# A nanobody against a putative acyl carrier protein from Mycobacteriales

The starting design is a nanobody (VHH) that sets all three CDR loops against a patch of helices and loops on its target, a putative acyl carrier protein from Mycobacteriales.

Target: METLSPQFDARIRSVLDKLGKMPVAASDIDSASDLYDSGLTSHSSVNVMIGLEDEFDIEFPDSMLQKSTFASIDAISAAVSQLAG

Starting nanobody: QLQLQESGPGLVKPSETLSLTCTVSGGSISDRRYLWGWIRQPPGKGLEWIGDILSPNFPNYNPSLENRVTISVDTSKNQFSLKLSSVTAADTAVYYCARFVLDLGSEATIDVRGQGTLVTVSS

A model of the two together, with the target as the first chain:
């Protein structure tokens, strides 16, 4: 199983554009870059988590409820791949 | 009928740690639909958000206070707490615990609030 999927990447970026409230478009963010450095806030990361659950029809377990899970597009993709997979 | 009740000392000496507990009844602090946290109102001023918490490892703090604030959860007692270190007279305020709802694409809003407790910082 790959840790990054092209179909997940586009859907993740769409959720970030809708809910992340960042000053840059998700298409302009490198997948390994720290999203909090790109403008993701603590509260917007909770909204992104909820949006990802809706988008992928998944539920993040308690062990993933931490800021590092949502710290980059790569990190989100890894978590979604594990849960959707 | 969710209820929130603050408890803790009403007087704290400068440089010490302010410590408050919020007891939740009529609901569970483990409910992931909500954030649990603290606001305060200094005398004659508006409300200031201190912070809130989704889960033990997912706190959210006001950047102006984050170096001094810890919010913790005790699920066994259905309680959450505030610790604010190195207090000064500027930290004198009415402190409220609260349940917050986060609308997708919006800011957190207070859903339920405690009655508030005055904490005075004085030598």
């Amino acid at each position: 199983m790959e840790t990054l999927s092209p179909q997940f990447d586009a859907r993740i970026r769409s959720v970030l554009d809708k809910l992340g409230k960042m000053p840059v478009a998700a298409s302009d963010i490198d997948s390994a870059s720290d999203l909090y450095d790109s403008g993701l806030t603590s509260h917007s990361s909770v909204n992104v988590m909820i949006g990802l659950e809706d988008e992928f029809d998944i539920e993040f377990p308690d062990s993933m409820l931490q800021k590092s899970t949502f710290a980059s597009i790569d990190a989100i993709s890894a978590a979604v791949s594990q849960l959707a997979g | 009928q969710l209820q929130l009740q603050e408890s803790g000392p009403g007087l704290v000496k400068p440089s010490e740690t302010l410590s408050l507990t919020c007891t939740v009844s009529g609901g569970s602090i483990s409910d992931r639909r909500y954030l649990w946290g603290w606001i305060r109102q200094p005398p004659g001023k508006g409300l200031e958000w201190i912070g809130d918490i989704l889960s033990p490892n997912f706190p959210n703090y006001n950047p102006s206070l984050e170096n001094r604030v810890t919010i913790s959860v005790d699920t066994s007692k259905n309680q959450f707490s505030l610790k604010l270190s190195s207090v000064t007279a500027a930290d004198t305020a009415v402190y409220y615990c609260a349940r917050f709802v986060l609308d997708l694409g919006s800011e957190a809003t207070i859903d339920v609030r405690g009655q508030g407790t005055l904490v005075t910082v004085s030598s």

Numbering runs sequentially along each chain, without an antibody scheme. All structures and effects on binding here are computational judgements from a model of the interface, not measurements.

In CDR1, binder R32 forms salt bridges with target E53 and E59. In CDR2, F58 lies among target S45, V46, L65, Q66, K67 and F70, while L54 rests on target V46 and M49. Binder W49, D52, N60 and L102 surround target H43. In CDR3, L104 meets target L19, N47 and I50, and the G105 backbone hydrogen-bonds to target K21. Each variant is made from, and compared with, the template: the best design so far.

## The CDR2 pocket and the acidic patch

F to S at position 58 is expected to reduce affinity sharply. The model cannot place this variant reliably, but serine is presumably too small to fill the ring's pocket between target V46, L65 and F70.

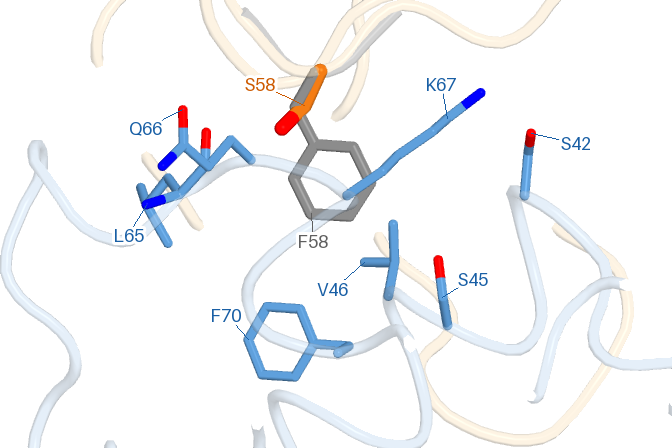
F to S at position 58, overlaid on the template's pose, with the old side chain gray, the new one orange and target residues including V46, L65 and F70 blue. Dashes in these pictures mark polar contacts in a single prediction; a bond that most other predictions lack is treated as absent in the text.

R to L at position 32 lowers predicted affinity. Besides its salt bridges, the arginine hydrogen-bonds to the backbone of target F60 and touches L65. The new pose is uncertain, but a leucine side chain can supply neither charge nor hydrogen bond.

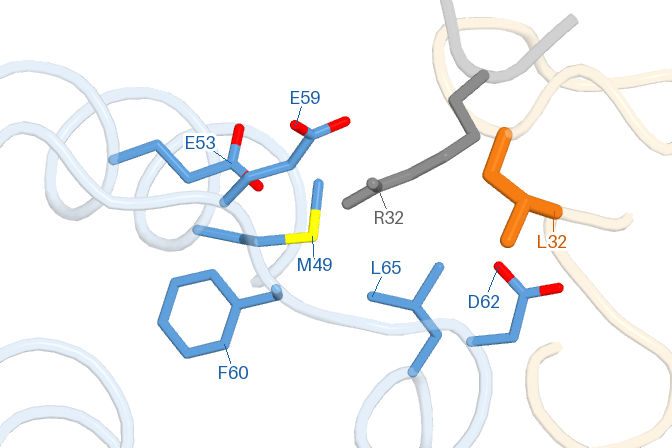
R to L at position 32, with target E53, E59, F60 and L65.

With F to R at position 58, a large loss of affinity is expected. Again no dependable pose emerges. Arginine has bulk, but probably pays heavily for bringing a charge into a partly hydrophobic pocket beside target K67.

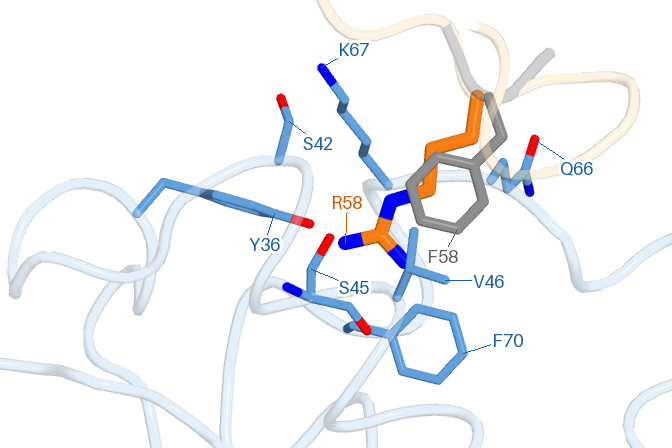
F to R at position 58, overlaid on the template's pose, with target V46, K67 and F70.

Combining F to M at position 58, L to T at position 104 and G to I at position 105 leaves predicted affinity about the same. M58 keeps target V46, L65, Q66 and F70 but loses S45 and K67. T104 makes little contact, while I105 leans on target K21. New contacts elsewhere, including a salt bridge from R32 to target D62, may offset the losses. The starting design remains the template.

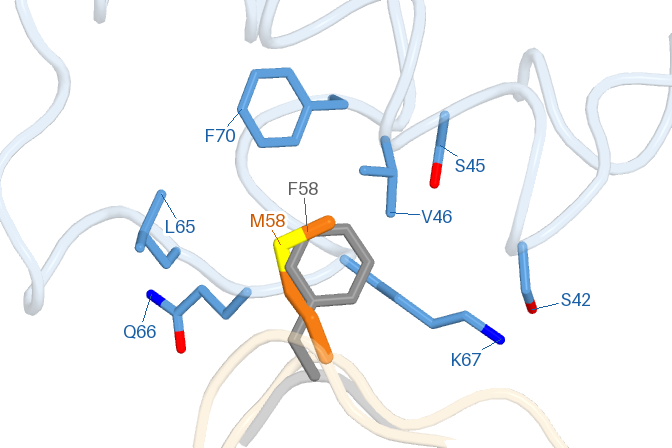
F to M at position 58, with target V46, L65, Q66 and F70.

## CDR3 beside target L19 and N47

L to E at position 104 is expected to enhance affinity, and this variant becomes the template. Glutamate keeps only the contact with target L19, and G105 loses its bond to target K21. However, binder S106 now lies against target H43 and S44 and hydrogen-bonds to N47, so the benefit may come from how the loop settles.

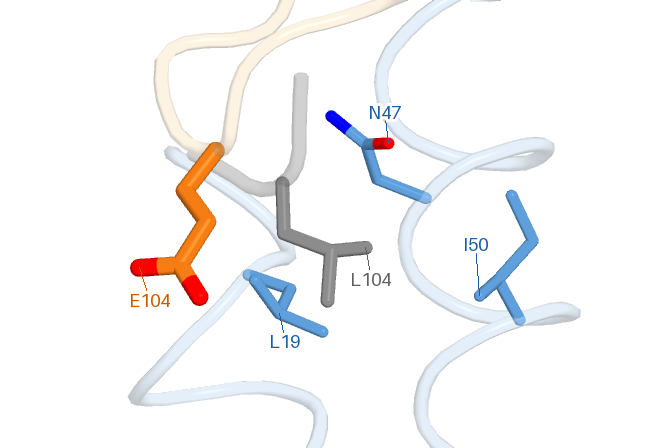
L to E at position 104, with target L19, N47 and I50.

E to D at position 104 makes no appreciable difference to expected affinity, so E104 stays. The shorter acid only grazes target L19, K21 and N47, suggesting that contact with L19 contributes little.

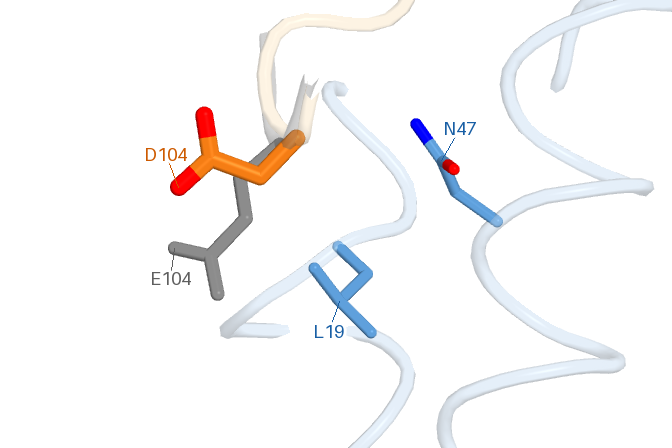
E to D at position 104, with target L19 and N47.

Predicted affinity falls with E to Y at position 104. Tyrosine reaches target L19 and I50, and G105 regains its bond to target K21. But S106 leaves target H43 and S44, and the binder's D103 backbone loses a hydrogen bond to target N47. Those neighbouring contacts seem to matter more than the ring's packing.

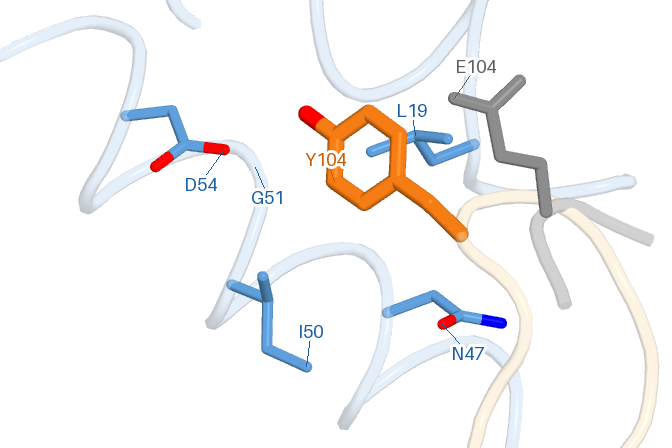
E to Y at position 104, with target L19, N47 and I50.

## The CDR2 pocket and target K21

Together, F to W at position 58, G to D at position 105 and T to L at position 109 are expected to enhance affinity, and all three enter the template. Tryptophan keeps phenylalanine's partners and adds target M49, while D105 forms a salt bridge with target K21. L109 has no consistent contact, and E104 slips off target L19. The larger ring and the charge pair are both plausible contributors, but this variant cannot separate them.

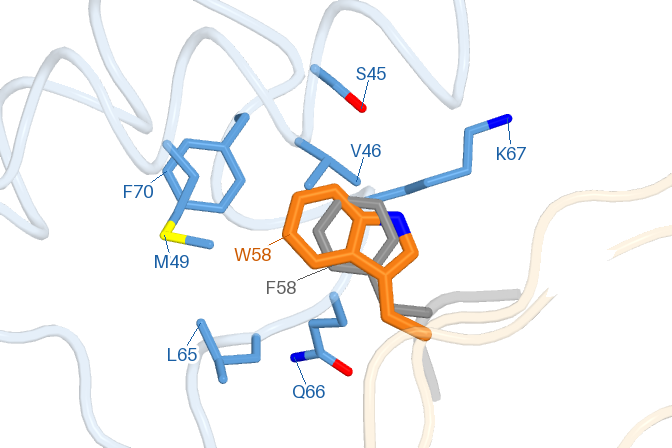
F to W at position 58, with target V46, M49, L65 and F70.

W to L at position 58 is expected to reduce affinity. Leucine holds only target L65 and Q66, and binder R32 trades target E59 for D62. Hydrophobicity apparently needs enough size behind it to span this pocket.

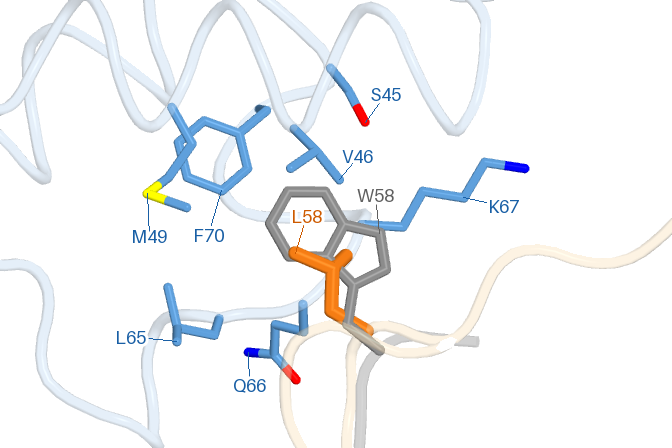
W to L at position 58, with target M49, L65, Q66 and F70.

## Around the helix bearing target H43

A steep drop in affinity is predicted for L to Y at position 35. This CDR1 leucine only brushes target H43, and the variant has no reliable pose. Contacts do not explain the loss, though the ring may lack room.

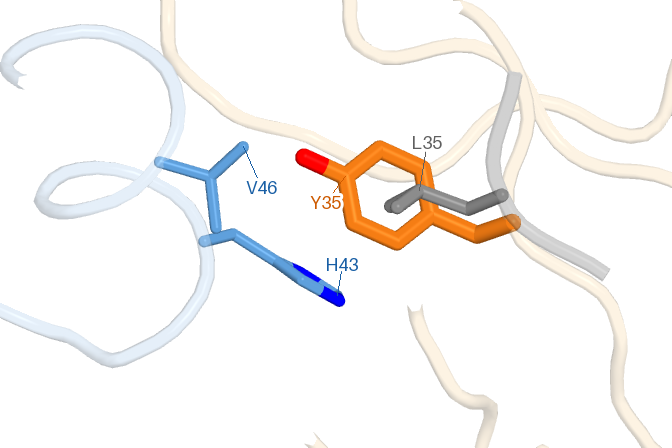
L to Y at position 35, with target H43 and V46.

A variant with R to K at position 32, L to T at position 54 and S to K at position 106 is expected to reduce affinity greatly. It cannot be placed with confidence. It alters the arginine at the acidic patch, a leucine now only skimming target V46, M49 and L65, and the serine bonded to target N47, so the blame cannot be assigned.

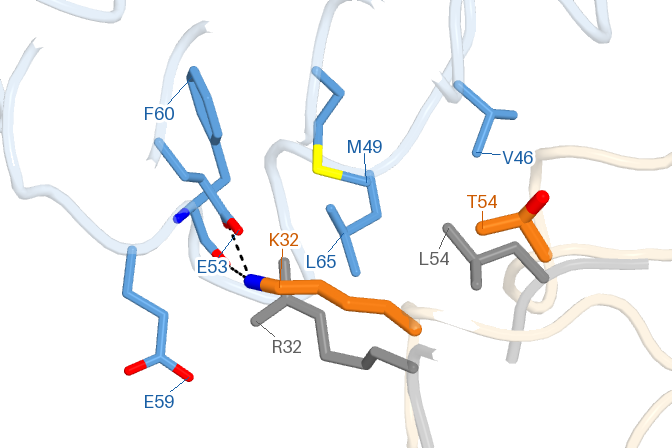
R to K at position 32 and L to T at position 54, with target V46, M49, E53 and E59.

On the present template, E to Y at position 104 leaves expected affinity essentially unchanged and is not kept. Tyrosine contacts target L19, where glutamate had only grazed K21 and N47, and the binder's P59 backbone gains a bond to target S42. This time D103 and S106 keep their contacts, perhaps because D105 steadies the loop.

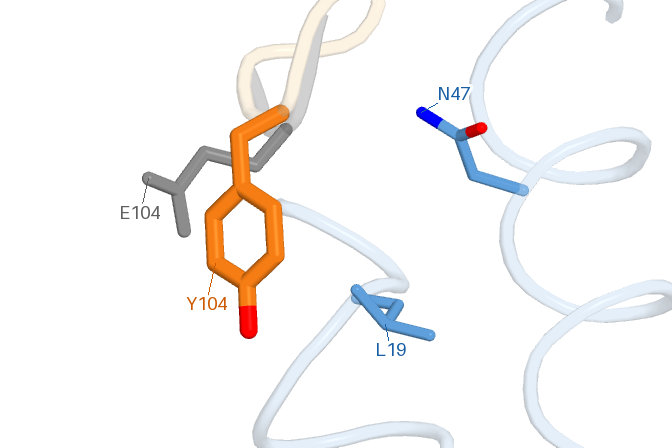
E to Y at position 104, with target L19 and N47.

L to F at position 35 cuts predicted affinity severely. The ring presses on target H43 and V46, making more contact than leucine does. Since both aromatics fare badly, bulk is a likelier cause than tyrosine's hydroxyl.

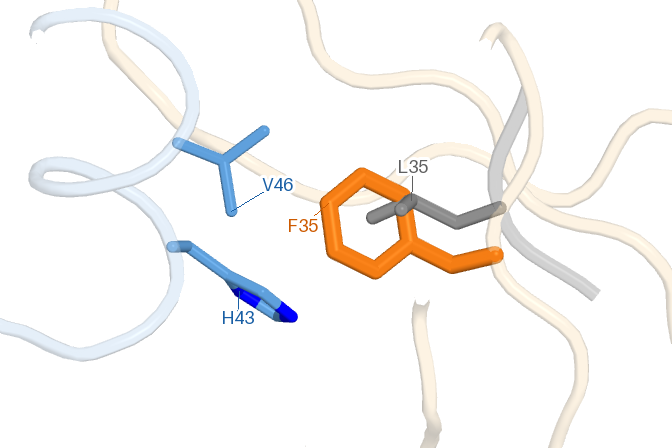
L to F at position 35, with target H43 and V46.

Much weaker binding is expected from S to L at position 106. Leucine touches target K21, S44 and N47 but gives up H43 and the hydrogen bond to N47. Although the E104 backbone gains a bond to target K21, D105 loses its salt bridge, and L102 and D103 lose target N47. The larger side chain appears to unseat the loop.

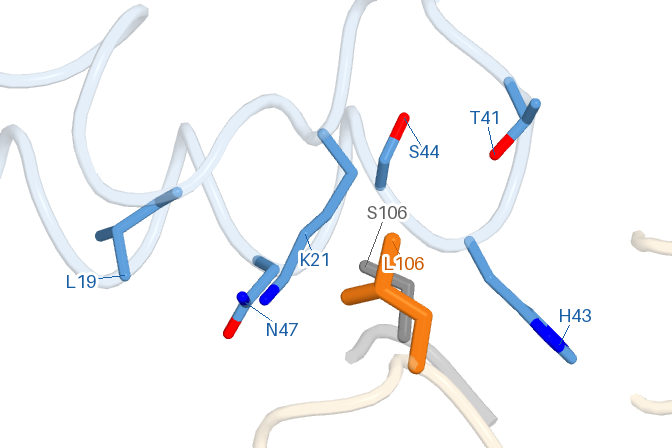
S to L at position 106, with target K21, H43, S44 and N47.

## CDR2 and CDR3 along target V46 and N47

W to E at position 58 is expected to reduce affinity drastically. No trustworthy pose results, but replacing the broad ring against target V46, M49 and F70 with a carboxylate probably sacrifices packing and buries a charge.

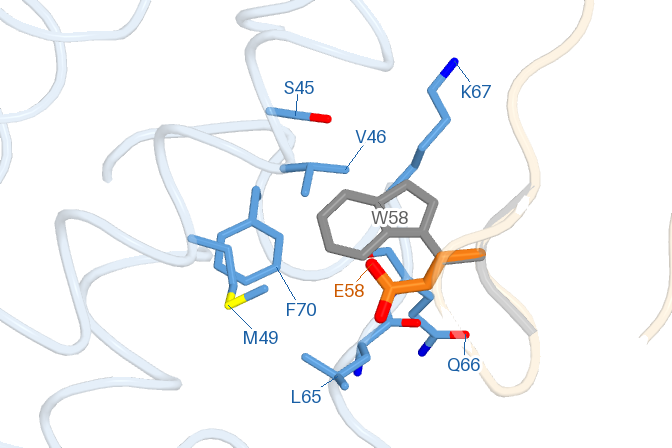
W to E at position 58, overlaid on the template's pose, with target V46, M49 and F70.

S to T at position 106 weakens predicted binding. Threonine stays against target H43 and S44 but loses the hydrogen bond to N47, perhaps because its extra methyl group turns the hydroxyl away.

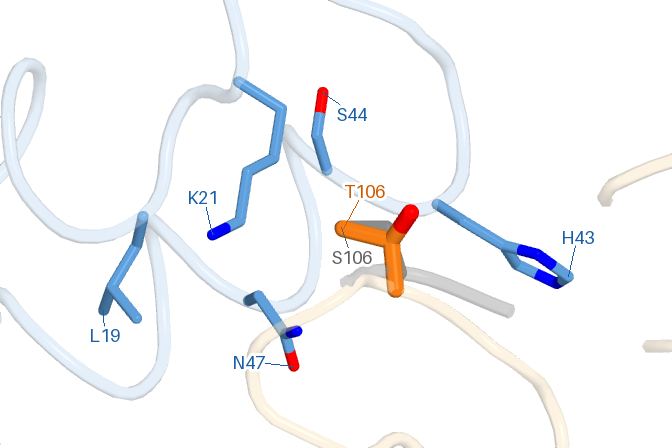
S to T at position 106, with target H43, S44 and N47.

For L to H at position 102, the expected loss of affinity is large. Histidine retains target V46 and N47, but both it and binder S106 lose target H43. An aliphatic side chain seems to fit this helix face better than a polar ring.

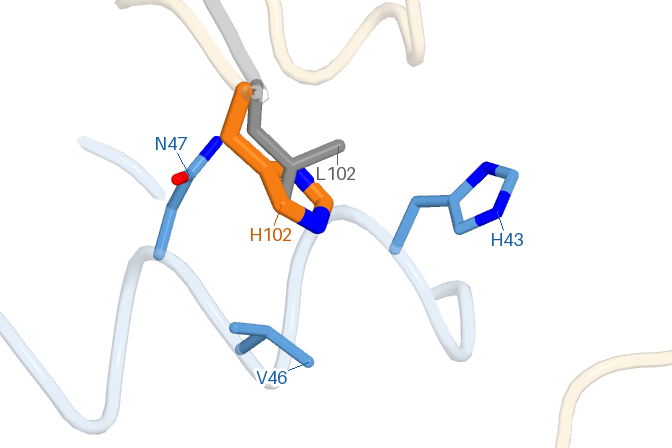
L to H at position 102, with target H43, V46 and N47.

N to L at position 60, L to R at position 102 and E to L at position 104 are jointly expected to reduce affinity sharply. The pose is unresolved. Losing the asparagine's hydrogen bond to target S42 could hurt, as could putting a charge against target V46, but neither effect is isolated.

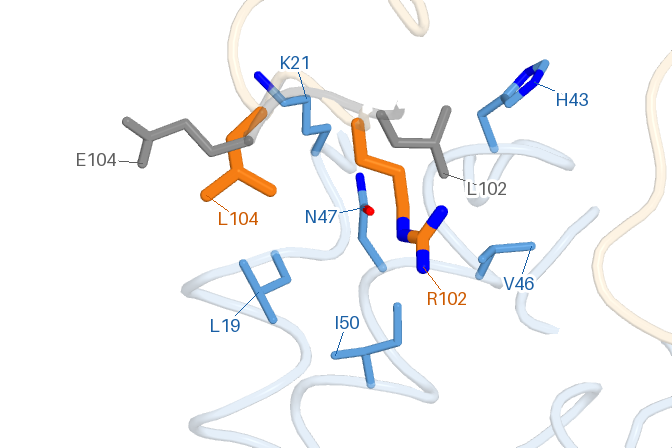
L to R at position 102 and E to L at position 104, with target L19, H43, V46 and N47.

L to F at position 54 is expected to enhance affinity and is carried forward. Phenylalanine sits firmly on target V46, M49 and L65, which leucine scarcely reached. Binder W58 gains hydrogen bonds to target S45 and the S42 backbone, and R32 adds a salt bridge to target D62. Filling this hydrophobic gap may help seat the neighbours too.

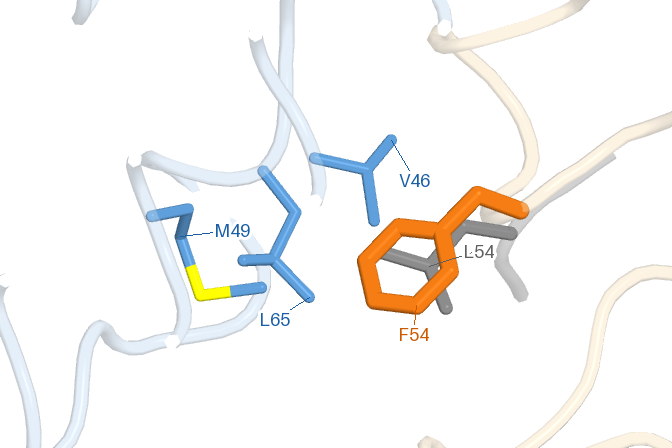
L to F at position 54, with target V46, M49 and L65.

## The whole interface

That last variant is the best overall, with a confidently modelled interface and far better predicted binding than the start. It carries the substitutions F54, W58, E104, D105 and L109.

Final nanobody: QLQLQESGPGLVKPSETLSLTCTVSGGSISDRRYLWGWIRQPPGKGLEWIGDIFSPNWPNYNPSLENRVTISVDTSKNQFSLKLSSVTAADTAVYYCARFVLDEDSEALIDVRGQGTLVTVSS

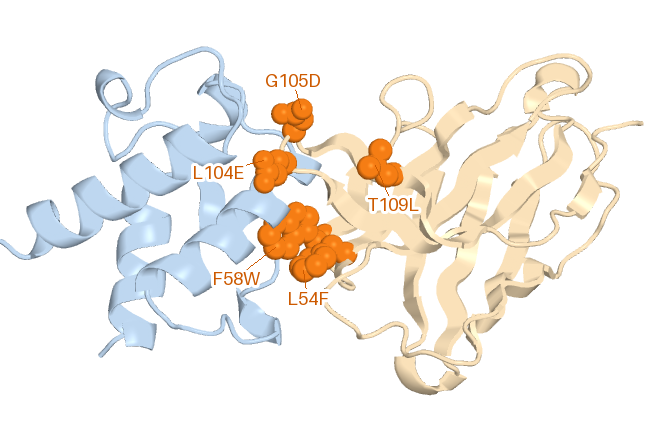
The final complex, with the target pale blue, the binder pale orange and side chains that differ from the start as orange spheres.

The predictions favor aromatic bulk over the target's V46, M49 and L65 surface: phenylalanine at binder position 54 and a large hydrophobic residue at 58, tryptophan in the best design. Small or charged residues at 58 are strongly disfavored. Complementary charges flank this core, with R32 at the target's acidic patch and, less certainly, D105 at target K21.

Around target H43 and N47, the predictions favor a close fit: leucines at binder positions 35 and 102, and a small hydrogen-bonding serine at 106. They argue against aromatics at 35, histidine at 102 and larger residues at 106. Binder W49, D52 and N60 also contact target H43, though none is varied alone. Position 104 is more permissive, and an acid serves well there, apparently because it lets the rest of CDR3 lie against the helix.